The target is a GRF-type domain-containing protein from Triticum.

Target sequence: MASSSLSSGARSSSNAGDVGYYPNPSPIPYREHALAYEPASNCWCEEKGARRISWTNANPGRRFLNCQKSRDGGCKWFEWFDDPTTPFLRQLLVDLRDTVHNLRRENARLN

Starting minibinder sequence: SRFIRSIRLLAENQNIVKVDIIRKKDGRLYLDLYDPNGYEVMYVEVTREEAERAVRVIKRYNPDVQVQYIQQ

Modelled complex:
């Protein structure tokens, strides 16, 4: 979940995980498989790097590359794929991300 | 090292406010970095030396970073 998990899925822990102090989930699913991009950029393991989406406050919507197995057995390679997000788009994406999370939380409560 | 370059890239582009250094039951160490909204910035296995160097680099960008040592 390093930078790779910036895009993918906050992991809900059942007890404390219902309250949002664990990694938060991506606001929307990424429609591209992490390995679908071309041309390949290889991690230090000499395998195709995964391209993922950051949803951190500083870099929402910003794509990056890291090792496919960064969380278990892989290497610590990290590179930004996109340039830094403009301040306007950063704030807009953060607000949209948070709105989606709030709506998901409300939807789960009403189920 | 190549790892420290990765840490520098993250520290200059992310607001890292919390660093967890986690000792797993099998003795492995992991570095787990978070931003202010609780988003995980990086989670990777490290040596003790790598963890120490990473913390020093992160503190250059955020002197107030919270560092915790966690035994699992």
């Amino acid at each position: 979940m390093a930078s790779s998990s910036l895009s993918s899925g906050a992991r809900s822990s059942s007890n404390a995980g219902d309250v949002g102090y664990y990694p938060n989930p991506s606001p929307i699913p990424y429609r591209e498989h992490a390995l679908a991009y071309e041309p390949a950029s290889n991690c230090w393991c000499e395998e195709k790097g995964a391209r993922r989406i950051s949803w951190t406050n500083a870099n929402p919507g910003r794509r990056f590359l890291n090792c496919q197995k960064s969380r278990d057995g892989g290497c610590k390679w990290f590179e930004w794929f996109d340039d830094p997000t403009t301040p306007f788009l950063r704030q807009l994406l953060v607000d949209l991300r948070d709105t989606v999370h709030n709506l998901r939380r409300e939807n789960a409560r009403l189920n | 090292s190549r790892f420290i370059r990765s840490i520098r890239l993250l520290a200059e582009n992310q607001n890292i406010v919390k660093v967890d250094i986690i000792r797993k039951k099998d003795g492995r160490l992991y570095l787990d970095l978070y931003d202010p909204n609780g988003y995980e910035v990086m989670y990777v296995e490290v040596t003790r030396e790598e963890a120490e160097r990473a913390v020093r680099v992160i503190k250059r960008y955020n002197p107030d970073v919270q560092v915790q040592y966690i035994q699992q």

All structures and outcomes here come from a structure prediction model, and no binding was measured.

## Candidate 1

What does Q14→E do in the loop after the binder's first helix?

Prediction: It ranks far better than the start and becomes the baseline. Glutamate keeps glutamine's hydrogen bonds to target T56 and N59 but no longer rests against W80. Its charged carboxylate may accept those bonds more strongly. Elsewhere, binder G38 gains a backbone hydrogen bond with target N24, while binder S6 loses its bond to target K76.

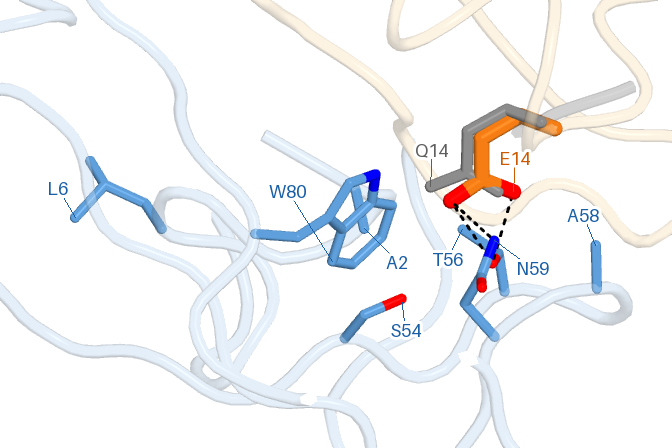
Q14→E, with the old side chain gray, the new one orange, and target residues including T56, N59 and W80 blue. Dashes in these pictures mark polar contacts in a single prediction; a bond that most other predictions lack is treated as absent in the text.

## Candidate 2

How do the loop substitutions G38→A/Q72→M fare?

Prediction: The pair badly underperforms the baseline in silico. A38 keeps the backbone bond with target N24 and adds contact with Y21, while M72 loses a faint touch on target D18 and V19. The loop may need glycine's flexibility, but neither substitution is tested alone.

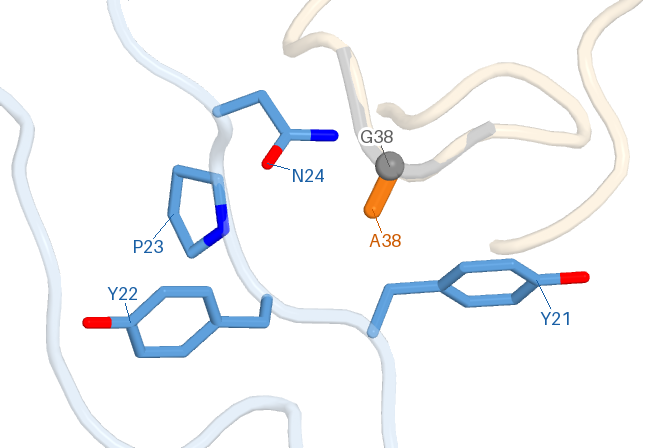
G38→A beside target Y21, Y22, P23 and N24.

## Candidate 3

What follows from L9→M in the first helix?

Prediction: The design is predicted to bind more tightly, and M9 is carried forward. Like leucine, methionine lies against target F78 and W80, but its flexible chain may let its neighbors settle closer. Binder L10 now meets target W80, binder N13 hydrogen-bonds to it, and binder M42 reaches target F78. A salt bridge from binder R5 to target E79 is lost.

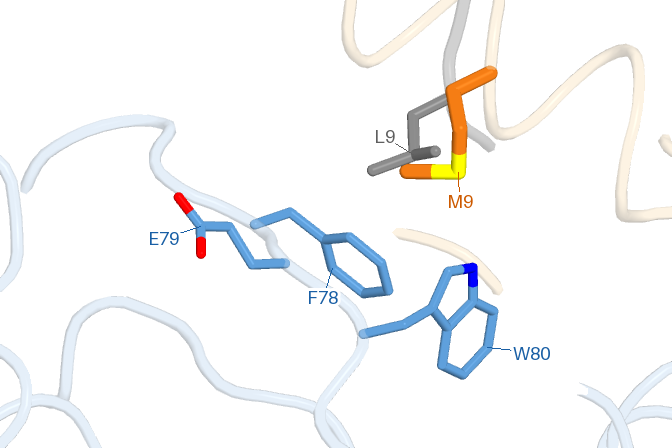
L9→M with target F78, E79 and W80.

## Candidate 4

And F3→N, earlier in the same helix?

Prediction: The calculation strongly disfavors it, so F3 stays. Both side chains touch target K76, but a small amide probably covers lysine's hydrocarbon stem less well than a ring does. Binder M9 also loses contact with target W80, and new hydrogen bonds from binder S6 to the target backbone evidently do not compensate.

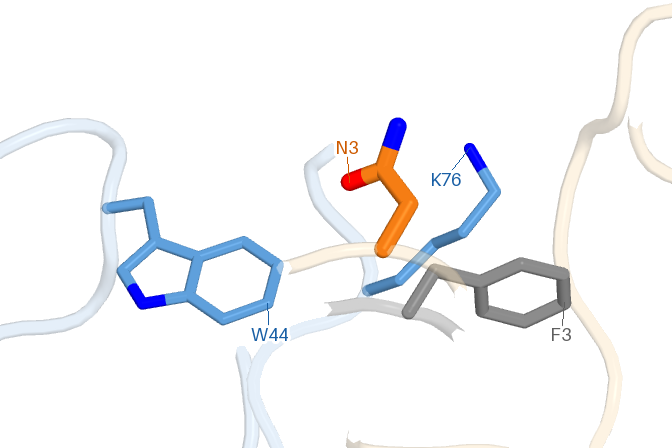
F3→N near target W44 and K76.

## Candidate 5

What if the loop between the second and third strands takes D35→Y/Y39→S?

Prediction: It ranks far worse and is dropped. In the baseline, D35 hydrogen-bonds to the backbone of target N57, and Y39 nestles among target N24, W55, T56 and R97. The variant cannot be placed reliably, so crowding at 35 and a cavity at 39 are only plausible explanations.

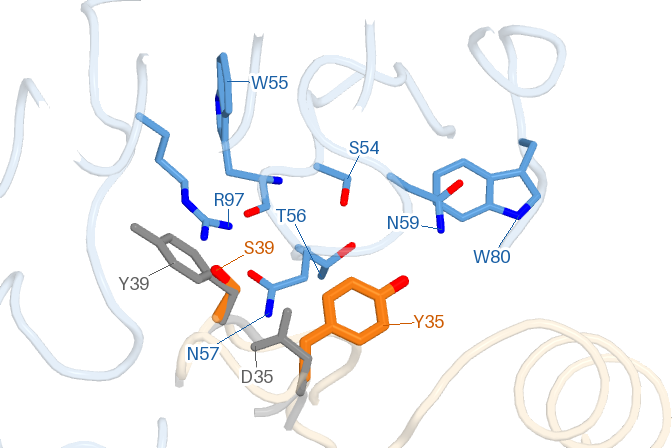
D35→Y/Y39→S laid onto the baseline pose, near target W55, T56, N57 and R97.

## Candidate 6

Where does S6→I/D32→Q land, altering the first helix and second strand?

Prediction: It outperforms the baseline in silico, and both substitutions are kept. Serine only grazes target F78, whereas isoleucine fits against W44, W77 and F78, an aromatic patch suited to a hydrophobic side chain. Position 32 trades a marginal contact with target S13 for packing against P23. Either gain could outweigh binder L10's lost contact with target W80.

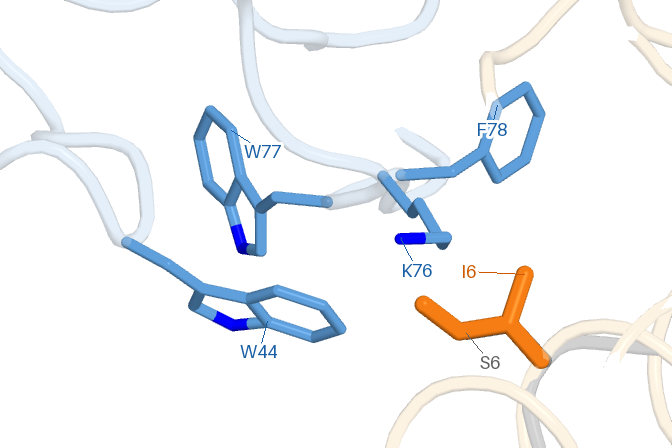
S6→I among target W44, K76, W77 and F78.

## Candidate 7

How does the loop before the third strand respond to G38→H/E40→M?

Prediction: The modelled interaction gets much weaker, and the baseline stands. No dependable arrangement of the complex emerges. Methionine cannot reproduce E40's salt bridge with target R71, and histidine may disturb the backbone where G38 bonds to target N24.

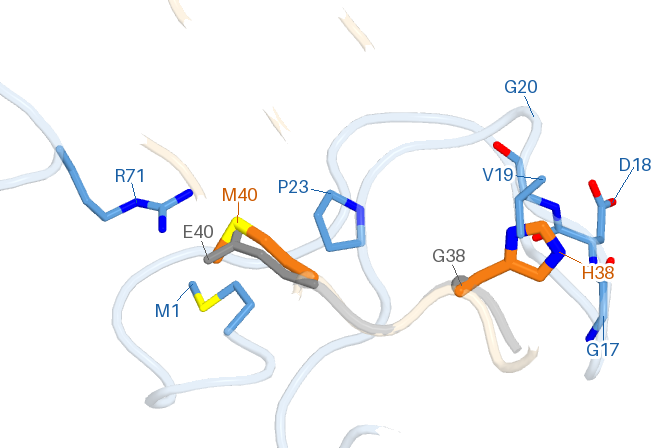
G38→H/E40→M overlaid on the baseline pose, with target V19, P23 and R71.

## Candidate 8

What about R2→A/K18→M, in the first helix and first strand?

Prediction: This pair ranks far worse and is set aside. A2 still touches target W44, though with much less side chain to offer, and M18 loses lysine's contact with target V19. Either could matter, despite a new hydrogen bond from binder Y39 to target R97.

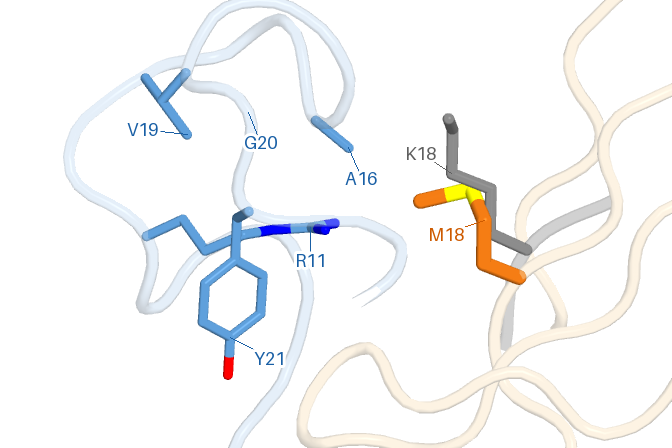
K18→M near target V19, G20 and Y21.

## Candidate 9

Back in the loop after the first helix, what does E14→I do?

Prediction: The design is expected to bind far more weakly, so E14 remains. The binder's placement becomes uncertain. Isoleucine's side chain cannot hydrogen-bond to target T56 and N59 as glutamate and glutamine do, which suggests that this site needs a polar partner.

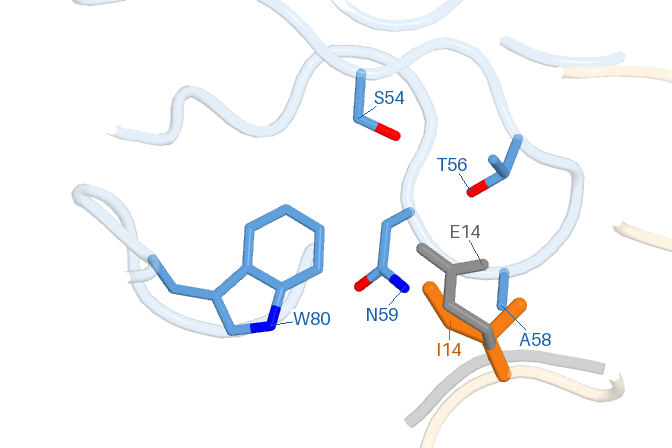
E14→I superimposed on the baseline pose, beside target T56, N59 and W80.

## Candidate 10

What happens with E45→H on the third strand?

Prediction: The ranking hardly moves, and E45 is retained. The hydrogen bond to target K76 comes from the binder's backbone, so it survives the swap. H45 and binder R28 pick up contacts with target G73, while binder Y30 loses its hydrogen bond to target R71.

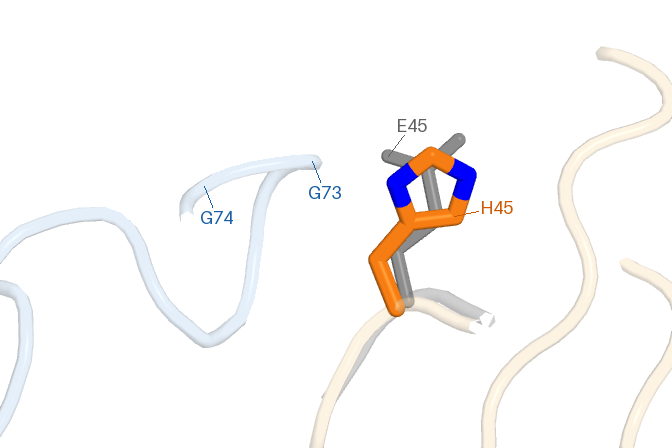
E45→H next to target G73 and G74.

## Candidate 11

How does D35→N compare, just after the second strand?

Prediction: It is heavily disfavored by the calculation, and D35 stays. Asparagine preserves the contact with target T56 and the bond to N57's backbone, and even adds packing against N57. Binder Y34 loses a hydrogen bond to target Y21, which binder K18 now touches. These small shifts hardly explain the drop, so the negative charge itself may matter.

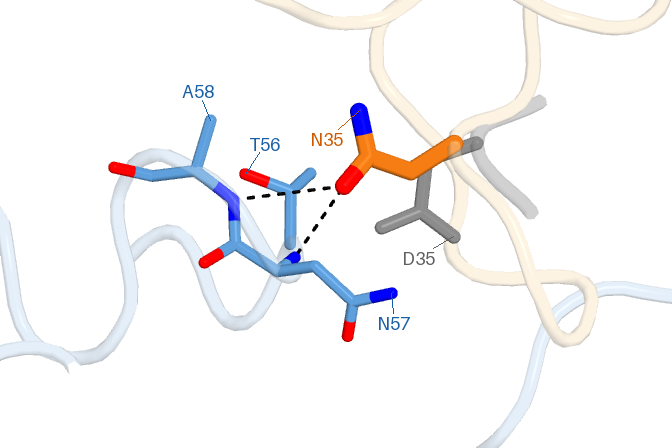
D35→N with target T56, N57 and A58.

## Candidate 12

Suppose that loop and the third strand receive N37→H/Y43→W: what then?

Prediction: The pair underperforms by a wide margin in silico and is not kept. H37 retains the backbone bond to target N24 but loses asparagine's hydrogen bond to target N57. W43 leans on target R71 as tyrosine does. Extra bulk at either site may be responsible, though the contacts leave this open.

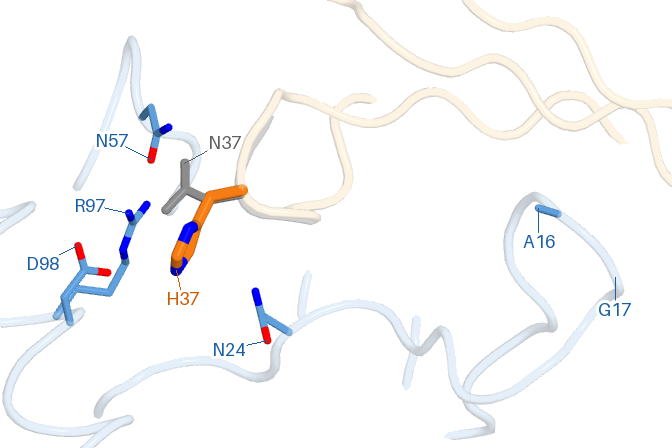
N37→H amid target N24, N57, R97 and D98.

## Candidate 13

What comes of Y30→W/N37→S, in the second strand and the following loop?

Prediction: It ranks about level with the baseline, which is unchanged. Small, polar serine keeps both of asparagine's hydrogen bonds, to target N24 and N57. W30 stays against target R71 without tyrosine's bond to its backbone, and binder R28 loses its salt bridge with target D72, at little apparent net cost.

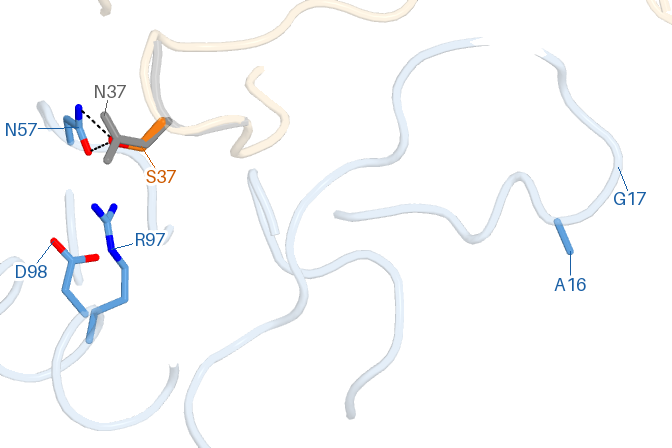
N37→S near target N57, R97 and D98.

## Candidate 14

What does trimming a third-strand side chain with E45→A do?

Prediction: The modelled interaction is about as strong as before, and the baseline holds. The backbone bond to target K76 persists, so the carboxylate seems dispensable. A45 and binder R28 gain contact with target G73 as binder Y30 lets go of target R71.

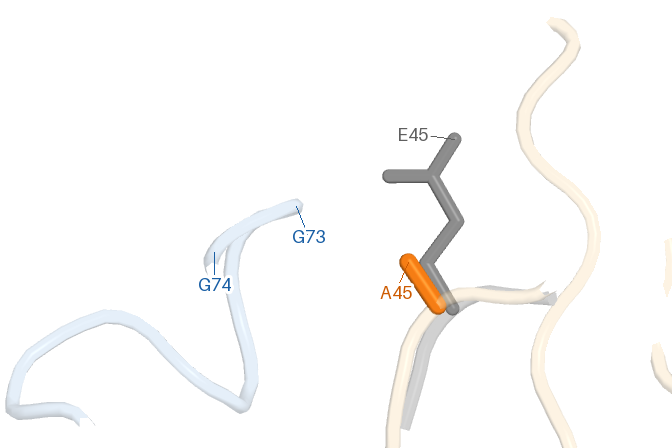
E45→A beside target G73 and G74.

## Candidate 15

And Y43→E, on the same strand?

Prediction: Much weaker binding is predicted, so Y43 is kept. Tyrosine's ring lies against target R71. Glutamate could in principle pair with that arginine, but the variant has no trustworthy docked position, suggesting that a broad aromatic face matters more here than opposite charge.

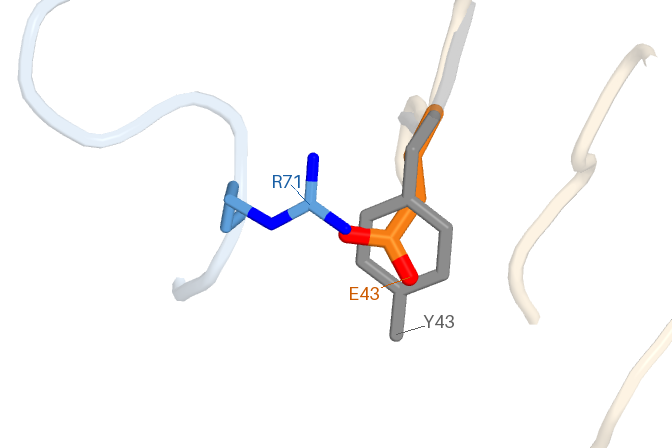
Y43→E placed on the baseline pose, with target R71.

## Candidate 16

What is the effect of P36→V in the loop after the second strand?

Prediction: The calculation shows no real preference, and P36 remains. Proline only brushes target G17, V19 and N57. Valine sits more firmly against N57, but binder N37 loses its hydrogen bond to that residue, so the two effects may cancel.

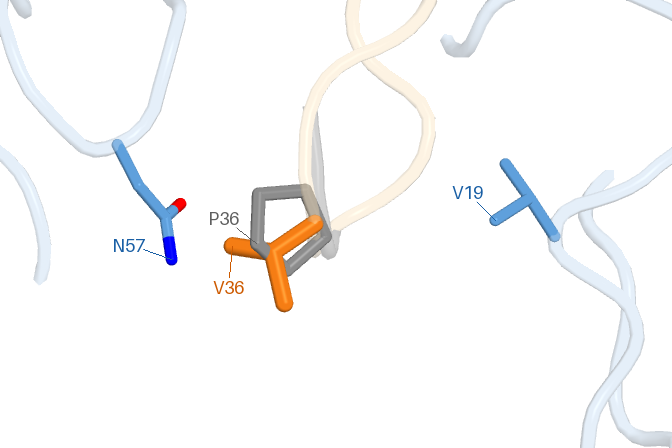
P36→V near target V19 and N57.

## Candidate 17

How does M9→R play out in the first helix?

Prediction: It ranks far worse, leaving M9 in place. Methionine's packing against target F78 and W80 gives way to glancing contacts with F78 and E79. A charged group probably suits this aromatic surface poorly, even with an acid nearby.

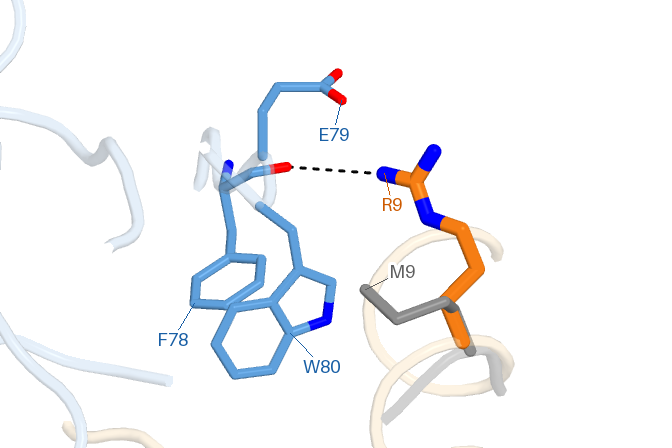
M9→R beside target F78, E79 and W80.

## Candidate 18

What does reversing a third-strand charge with E45→K bring?

Prediction: It roughly ties with the baseline in silico and is not adopted. Lysine keeps the backbone bond to target K76 and touches G73, while binder R28 loses its salt bridge with target D72. As with histidine and alanine, the backbone appears to do the work.

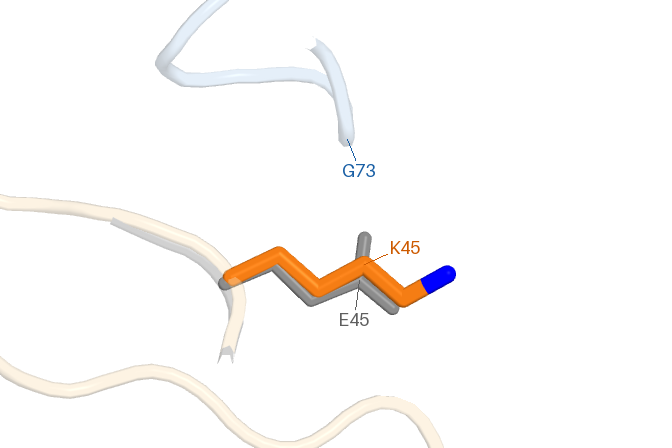
E45→K next to target G73.

## What the predictions favor

The best design is candidate 6, which carries S6→I/L9→M/Q14→E/D32→Q and ranks far better than the start.

Final sequence: SRFIRIIRMLAENENIVKVDIIRKKDGRLYLQLYDPNGYEVMYVEVTREEAERAVRVIKRYNPDVQVQYIQQ

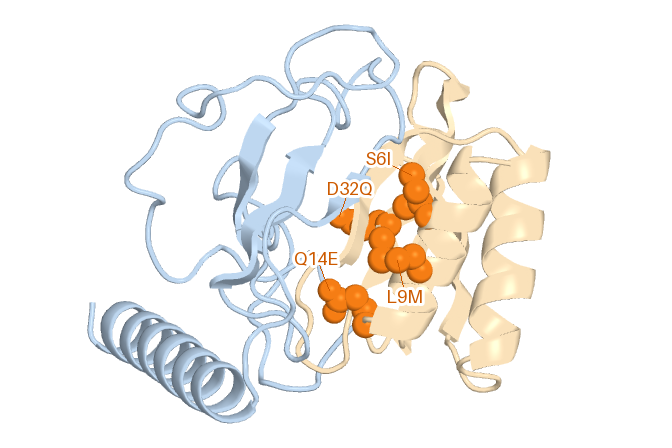
The final complex, with the target pale blue, the binder pale orange, and side chains that differ from the start as orange spheres.

Along the binder's first helix, the predictions favor hydrophobic side chains: F3 against target K76, and I6 and M9 on the aromatic surface of target W44, W77, F78 and W80. The benefit of I6 is seen only together with binder Q32. Facing target T56, N57 and N59, they favor carboxylates at binder positions 14 and 35, each well ahead of its amide. Against target R71, they favor the ring of binder Y43.

Binder G38, Y39 and E40 are best preserved, as are R2 and K18, although the evidence comes only from paired substitutions. Position 45 accepts varied side chains, 36 accepts valine, and W30 with S37 is tolerated. The calculations argue against a small polar residue at 3, arginine at 9, a hydrophobe at 14, loss of charge at 35, and an acid at 43.